A nanobody against a polymerase beta nucleotidyltransferase domain

The surface this nanobody covers belongs to a polymerase beta nucleotidyltransferase domain-containing protein from Pasteurellaceae. It combines a helical face, a neighbouring strand and adjoining loops, with hydrophobic side chains lying among charged ones. All structures and outcomes here are computed, and none is confirmed by experiment.

Target sequence: MDNFGLSIRATETIQNILKKYPEVEQAIIYGSRAKGNYREGSDIDLTLKGNHLTRSILSKIWLDLDDSNSPYLFDLSIYHELSNQDLVEHINRVGKLFYQRIT

Starting nanobody: EVQLVESGGGVVQPGRSLRLSCAASGFTIRDYSMHWVRQAPGKGLEWIGNIFFRGLRRYNPSLKSLVTISRDDSTNTLYLQMNSLRAEDTAIYYCARSVRIFAPYNLGYFDSWGKGTLVTVSS

Folding the sequences together gives this model.
Amino acid sequence: MDNFGLSIRATETIQNILKKYPEVEQAIIYGSRAKGNYREGSDIDLTLKGNHLTRSILSKIWLDLDDSNSPYLFDLSIYHELSNQDLVEHINRVGKLFYQRIT
Amino acid sequence: EVQLVESGGGVVQPGRSLRLSCAASGFTIRDYSMHWVRQAPGKGLEWIGNIFFRGLRRYNPSLKSLVTISRDDSTNTLYLQMNSLRAEDTAIYYCARSVRIFAPYNLGYFDSWGKGTLVTVSS
Repeated sequence: MDNFGLSIRATETIQNILKKYPEVEQAIIYGSRAKGNYREGSDIDLTLKGNHLTRSILSKIWLDLDDSNSPYLFDLSIYHELSNQDLVEHINRVGKLFYQRIT
Repeated sequence: EVQLVESGGGVVQPGRSLRLSCAASGFTIRDYSMHWVRQAPGKGLEWIGNIFFRGLRRYNPSLKSLVTISRDDSTNTLYLQMNSLRAEDTAIYYCARSVRIFAPYNLGYFDSWGKGTLVTVSS
């Protein structure tokens, strides 16, 4: 099963970190890993959706990911803060659900 | 309102050093990825480097030995230190903000840019 080039352990680590933050309603993976044309060592591009997300929460999530045992670099954003139309269109076209909060 | 204002440009002799400043207002620079980009006459944009959260820095490998990026969180100001300047360093220098935490390679996705400051390296 293709997990965007991520091991099961890496996927679980990332999702468990996101789960700690109820403000994160969804995480969308995009870029080369979503398209399937990634290279070894490609960054993990995630954009987070949630009406209560803040820059402070984004920073805490990034720190948790950086402190984890992941060999990857994470490029994190809050979807509603993205203003570049080409990036938003890319995410909407190729982005795939990586995590969804269970309510 | 988000604003970025570069300063410190001007005419400088080859071999000298120059420090550029970028005053930011309307947001806290330590919460974003802050970048320096330049455009030489008749050329495309060239990414210089960034500084982001906790002071992590990345540089264009071709410029790494010549530049240092820093910021002062207390004055909300971004800096670019350039050393051993040469004529090919003549360019308009821009600071830019990205809302993505770690985005060192993506020139087309910056959400805010300054108007730039001209650096001319000539005898």

Residues are numbered sequentially along each chain, without an antibody numbering scheme. In the first binding loop, CDR1, the nanobody's Asp31 and Tyr32 meet Arg55 of the target helix. Phe52, Phe53, Arg54 and Leu56 of CDR2 cover target Ser59, Trp62 and Leu63. In CDR3, residues 99 to 102 reach the helix and the strand running from target Leu73 to Ser77, while Gly108 and Tyr109 lie by target Asn84. Each mutant is made from the best design so far, called the parent sequence, and is compared with it.

The thing to know about Ser33 to Phe is that it greatly weakens the predicted interaction. This CDR1 serine has no steady contact with the target, and with phenylalanine the nanobody cannot be placed reliably. No lost contact explains the result, though a bulky ring may disturb the neighbouring loops.

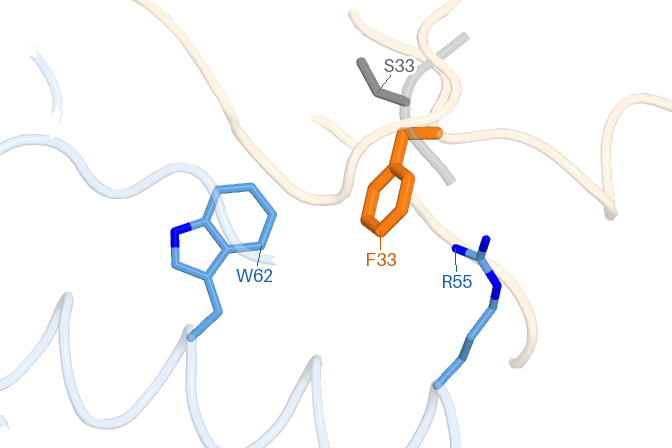
Ser33 to Phe, with the old side chain in gray, the new one in orange and target Arg55 and Trp62 in blue. These views use one predicted model apiece and draw its polar contacts as dashes; the text counts only contacts that most of the models share.

Engineered into the parent sequence, Tyr32 to Lys sharply loosens predicted binding. The tyrosine rests against target Arg55, whereas the mutant has no dependable binding geometry. Aromatic rings are good partners for arginine, and lysine probably suffers both from lacking the ring and from bringing a like charge.

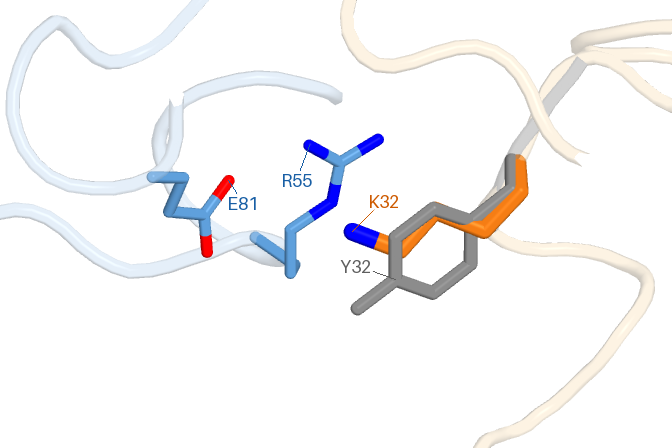
Tyr32 to Lys, overlaid on the parent's pose, near target Arg55 and Glu81.

For the Tyr109 to Met mutant, computed binding is on a par with the parent sequence, which is retained. The CDR3 tyrosine touches target Asn84 and Leu87, and methionine keeps only Leu87, while binder Arg100 gains a hydrogen bond to target Tyr30. A flexible hydrophobic side chain appears adequate here.

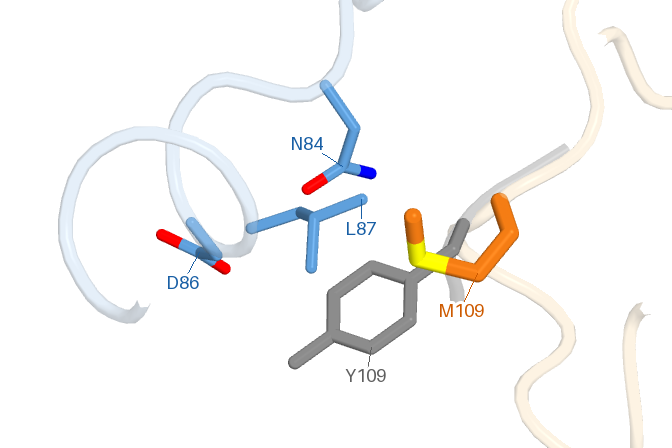
Tyr109 to Met beside target Asn84, Asp86 and Leu87.

Together, Tyr109 to Arg and Asp111 to Asn greatly weaken the predicted interaction. Before these CDR3 edits, Tyr109 covers target Asn84 and Leu87 and Asp111 only grazes Ser83; afterwards the nanobody's position is uncertain. Either a charge beside the leucine or the loss of the aspartate could be responsible.

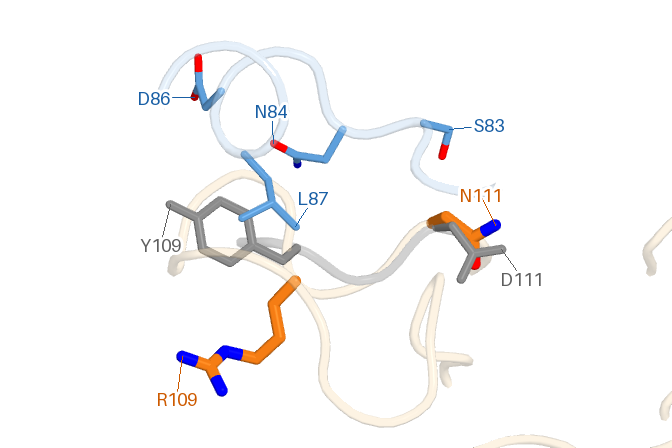
Tyr109 to Arg and Asp111 to Asn, overlaid on the parent's pose, near target Ser83, Asn84 and Leu87.

Introduced into the parent sequence, Tyr32 to Gln loosens predicted binding. The ring that lies against target Arg55 is gone, and no reliable arrangement of the complex emerges. Since glutamine is neutral, charge repulsion cannot be the whole difficulty at this position.

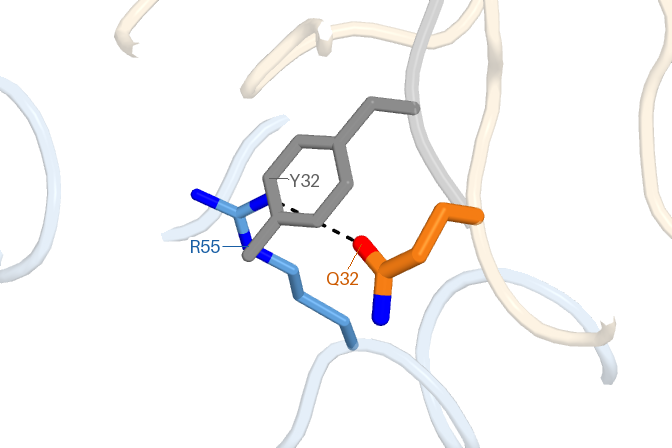
Tyr32 to Gln beside target Arg55.

For Asp31 to Leu, the result is a gain in predicted binding, and this mutant becomes the parent sequence. The backbone hydrogen bond to target Arg55 persists, and leucine adds packing against that residue. Binder Arg100 also gains a hydrogen bond to target Tyr30 and leaves Ser77. Aspartate might seem the natural partner for arginine, but it forms no salt bridge here, and leucine plausibly makes better use of the arginine's hydrocarbon stem.

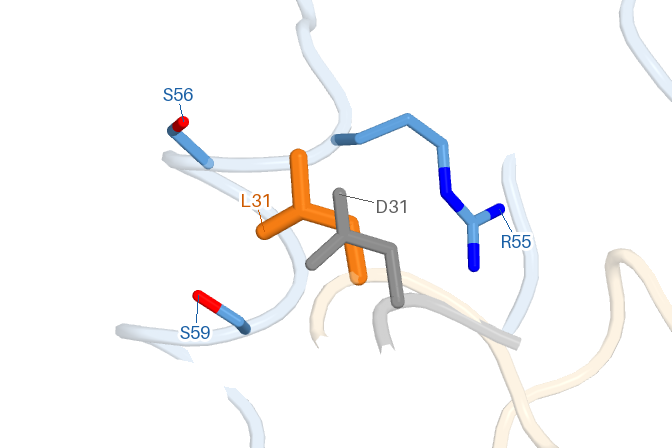
Asp31 to Leu beside target Arg55, Ser56 and Ser59.

The effect of Tyr32 to Arg is a much weaker predicted interaction. Tyrosine's contact with target Arg55 gives way to a poorly defined complex. Arginine has a flat end group, but that apparently cannot stand in for a neutral aromatic ring next to another positive charge.

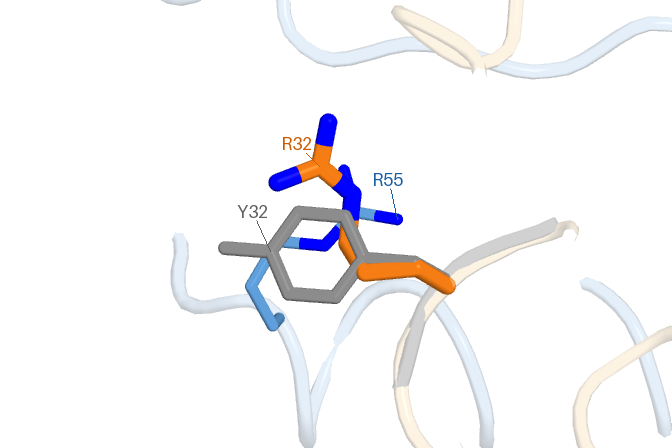
Tyr32 to Arg, overlaid on the parent's pose, beside target Arg55.

Built into the parent sequence, Arg100 to Gly severely loosens modelled binding. This CDR3 arginine forms a salt bridge with target Asp75, hydrogen bonds to Tyr30 and leans on Leu87. With glycine, the nanobody has no convincing placement, probably because those side-chain contacts vanish and the loop grows more flexible.

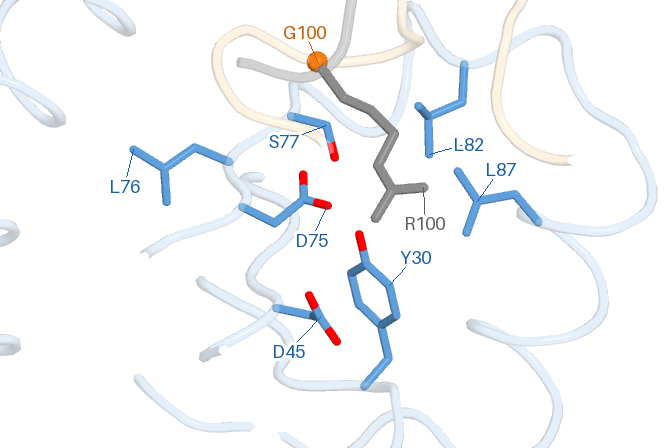
Arg100 to Gly among target Tyr30, Asp75, Ser77 and Leu87.

The mutant combining Phe53 to Leu with Arg100 to His shows a gain in predicted binding, and both edits are carried forward. In CDR2, Leu53 keeps the contacts with target Ser59 and Leu63 and adds Trp62. His100 trades the Asp75 salt bridge for a hydrogen bond and lies against target Asp75, Ser77 and Leu82, giving up Tyr30 and Leu87. Neither edit can be credited alone, but the salt bridge is evidently dispensable in this combination.

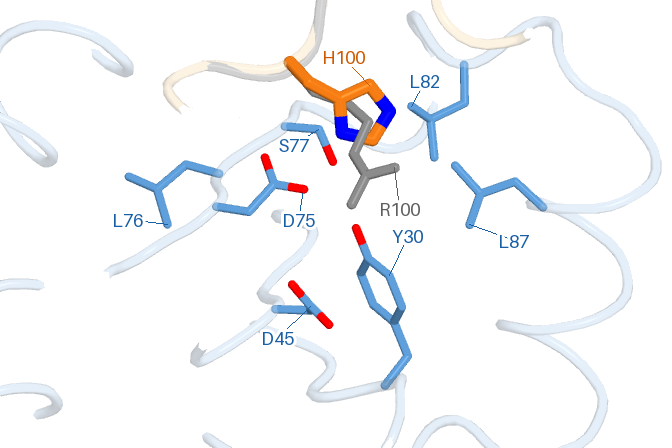
Arg100 to His among target Tyr30, Asp75, Ser77 and Leu82.

The thing to know about Gly108 to Gln is that it weakens the predicted interaction. The glycine backbone in CDR3 hydrogen bonds to Asn84 in a target loop, whereas glutamine merely rests against it. Binder Ile101 gains packing with target Leu76, but the new contacts seem a poor exchange for a bond that glycine's small size may permit.

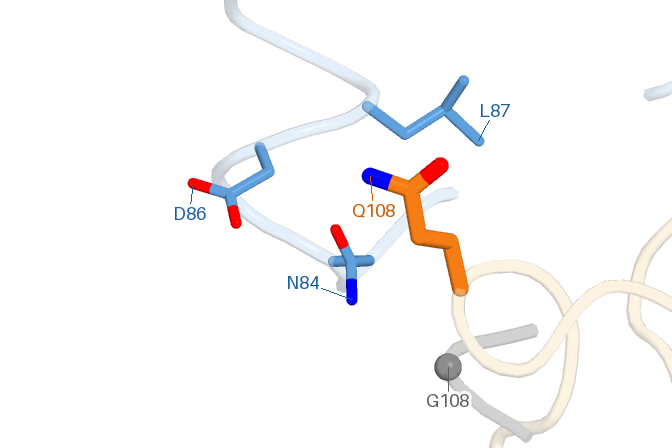
Gly108 to Gln near target Asn84, Asp86 and Leu87.

Engineered into the parent sequence, Val99 to Ile loosens predicted binding. This CDR3 position keeps its backbone hydrogen bond to target Arg55, but its packing moves from Glu81 to Leu82. Although leucine looks the better partner for a hydrophobic group, the extra carbon may be hard to accommodate.

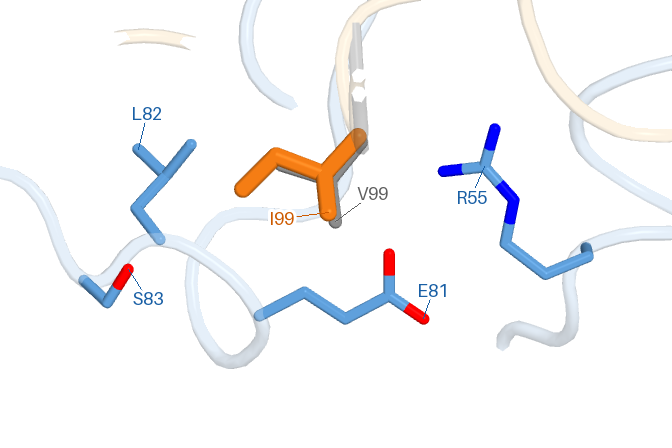
Val99 to Ile near target Arg55, Glu81 and Leu82.

For His100 to Pro, the result is a large loss of computed binding relative to the parent sequence. Histidine engages target Asp75, Ser77 and Leu82, while the mutant yields no trustworthy complex. Proline cannot donate a hydrogen bond, and its ring may also bend the loop away from the target strand.

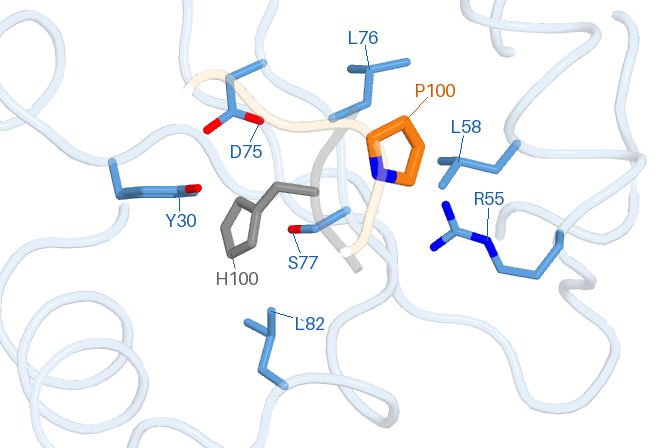
His100 to Pro, overlaid on the parent's pose, near target Asp75, Ser77 and Leu82.

Changing Val99 to Leu weakens the predicted interaction. Like isoleucine, leucine retains the backbone bond to target Arg55 and exchanges Glu81 for Leu82. That differently branched side chains behave alike suggests that size is the problem.

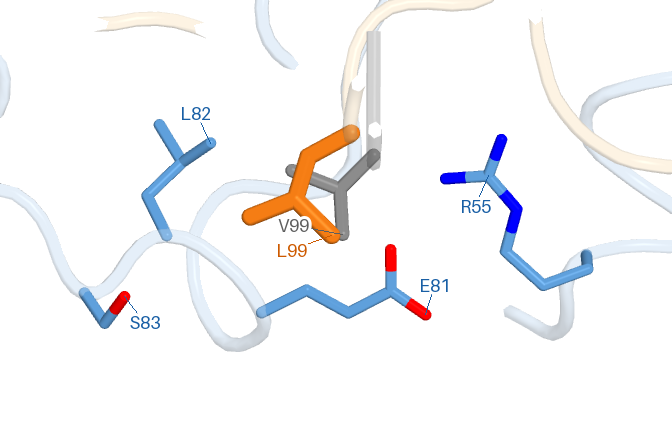
Val99 to Leu near target Arg55, Glu81, Leu82 and Ser83.

Placed together in the parent sequence, Leu53 to Tyr and Ile101 to Leu loosen modelled binding. Tyr53 still touches target Ser59 and Leu63 but loses Trp62. Leu101 preserves isoleucine's packing with target Leu58 and Trp62 and its main-chain hydrogen bond to Leu76. The visible loss is at position 53, although the altered shape at 101 may also contribute.

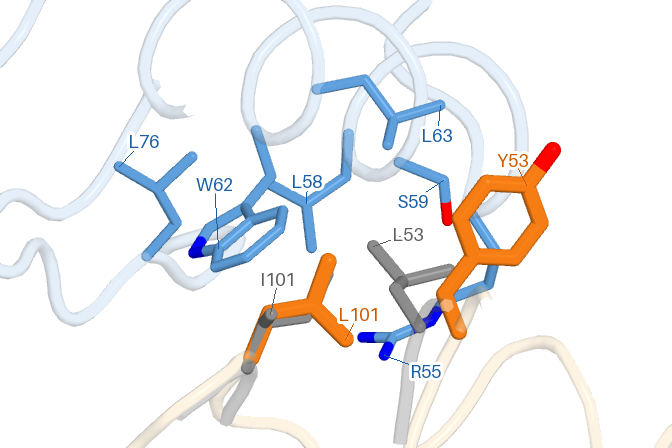
Leu53 to Tyr and Ile101 to Leu near target Leu58, Ser59, Trp62 and Leu63.

For Phe102 to Met, predicted binding shows a gain, and the edit joins the parent sequence. Phenylalanine at this stage touches target Trp62 and Leu73. Methionine leaves Trp62, lies against Asp43, Leu73 and Asp75, and hydrogen bonds to Asp75 through its backbone. The backbones of binder Ile101 and Ala103 now bond to Asp75 too, and Ile101 adds packing with target Leu76. The slimmer, more flexible side chain seems to let CDR3 settle around the aspartate.

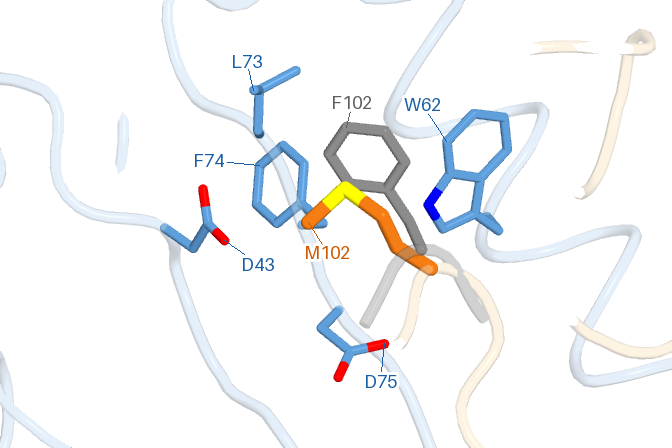
Phe102 to Met among target Asp43, Trp62, Leu73 and Asp75.

The joint effect of Ala103 to Arg and Tyr109 to Lys is a weaker predicted interaction. Arg103 forms a salt bridge with target Asp66, touches Leu73 and pairs with the Phe74 backbone, while Lys109 leaves Leu87 for a salt bridge with Asp75. However, binder positions 101 and 103 lose their backbone bonds to Asp75, Ile101 loses its packing with Leu76, and binder Arg54 loses its own bridge to Asp66. The new charges appear to compete for partners that are already well served.

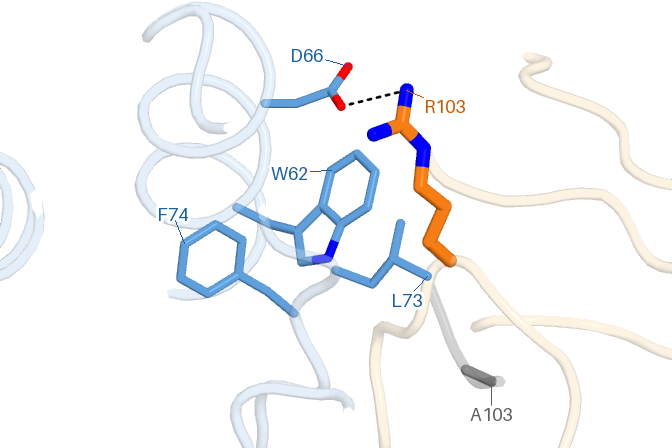
Ala103 to Arg, with the parent overlaid on the mutant's pose, near target Asp66, Leu73 and Phe74.

Introduced into the parent sequence that now carries Met102, Val99 to Leu greatly loosens predicted binding. Leucine keeps both the backbone bond to target Arg55 and the Glu81 contact, and adds Leu82, but binder Ala103 loses its bond to target Asp75. Losing Glu81 therefore cannot explain every setback at position 99; extra bulk nudging the loop is a more consistent inference.

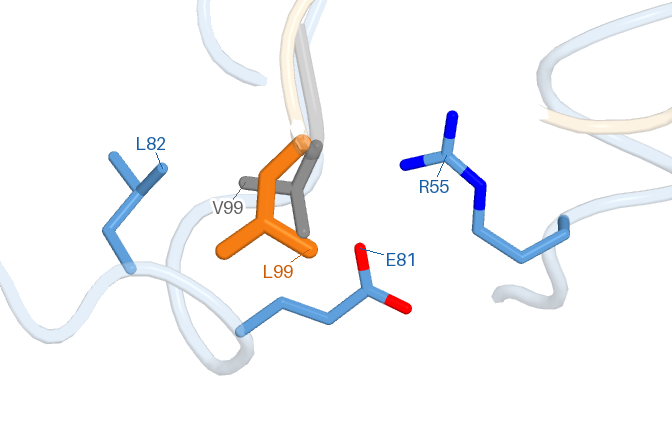
Val99 to Leu beside target Arg55, Glu81 and Leu82.

When Tyr32 to Gln is examined in this parent sequence, the result is a large loss of predicted binding. Glutamine hydrogen bonds to target Arg55 in place of the ring's packing. That arginine loses its contacts with binder Leu31 and Val99, forms a salt bridge with binder Asp111 and sits near the like charge of binder Arg97. The Leu31 backbone bonds to target Ser59 instead. Tyrosine thus seems to hold Arg55 where other binder residues can engage it.

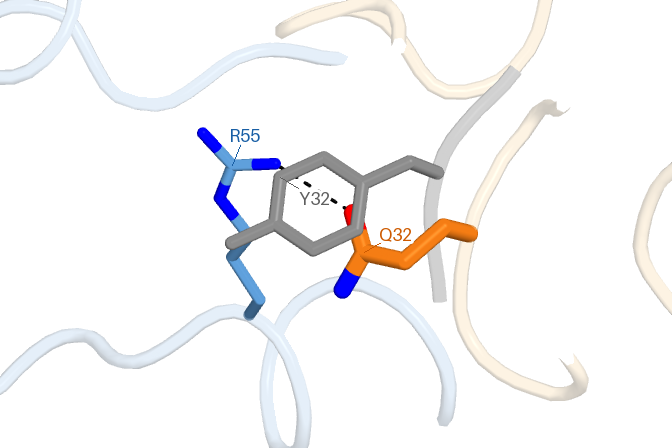
Tyr32 to Gln next to target Arg55.

Taken together, Val99 to Leu and Ile101 to Phe weaken the predicted interaction. Leu99 adds target Leu82 to valine's contacts. Phe101 still touches target Leu58 and Trp62 but loses the bond to Asp75 and both bond and packing with Leu76. Binder Met102 also leaves target Asp43, and Ala103 releases Asp75. The ring may pry the loop off the strand, but Leu99 is unfavorable by itself, so phenylalanine's share is unclear.

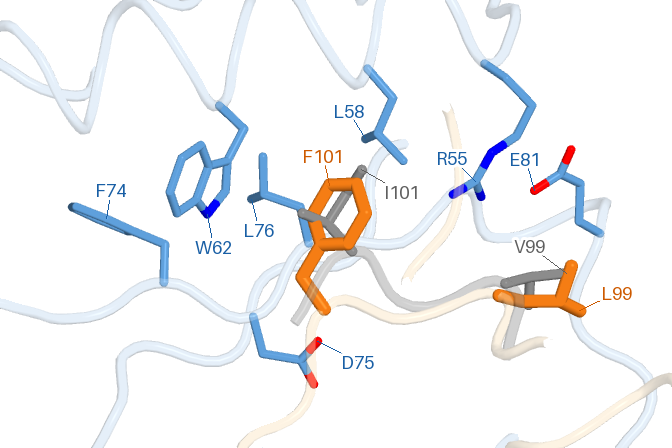
Val99 to Leu and Ile101 to Phe near target Leu58, Trp62, Asp75, Leu76 and Glu81.

The best design carries Asp31 to Leu, Phe53 to Leu, Arg100 to His and Phe102 to Met. It is predicted to bind far better than the starting nanobody, and its interface is modelled with confidence.

Final nanobody: EVQLVESGGGVVQPGRSLRLSCAASGFTIRLYSMHWVRQAPGKGLEWIGNIFLRGLRRYNPSLKSLVTISRDDSTNTLYLQMNSLRAEDTAIYYCARSVHIMAPYNLGYFDSWGKGTLVTVSS

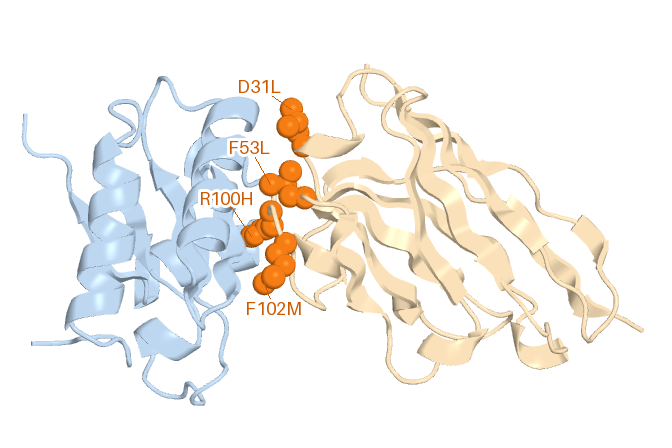
The whole final complex, with the target in pale blue, the nanobody in pale orange and the side chains that differ from the start as orange spheres.

On the target helix, the predictions favor aromatic and aliphatic packing. Target Arg55 is best met by binder Tyr32 and Leu31, with backbone hydrogen bonds from positions 31 and 99. Target Trp62 takes a hydrophobic cover of Phe52, Leu53, Leu56 and Ile101, and binder Arg54 pairs with the acidic Asp66 and Asp67 beyond it.

Along the strand, they favor a CDR3 whose backbone can bond to target Asp75 and Leu76. That goes with a compact valine at 99, a hydrogen-bonding side chain such as histidine at 100, isoleucine at 101, flexible methionine at 102 and alanine at 103, although the choices of Leu53, His100, Ile101 and Ala103 rest on paired edits. Glycine at 108 suits target Asn84, and either tyrosine or methionine at 109 suits Leu87. The predictions disfavor lysine, arginine or glutamine at 32, a bulky ring at 33, larger side chains at 99 or 108, and glycine or proline at 100. They also advise caution with positive charges at 103 and 109, since a new salt bridge may cost more in displaced contacts than it brings.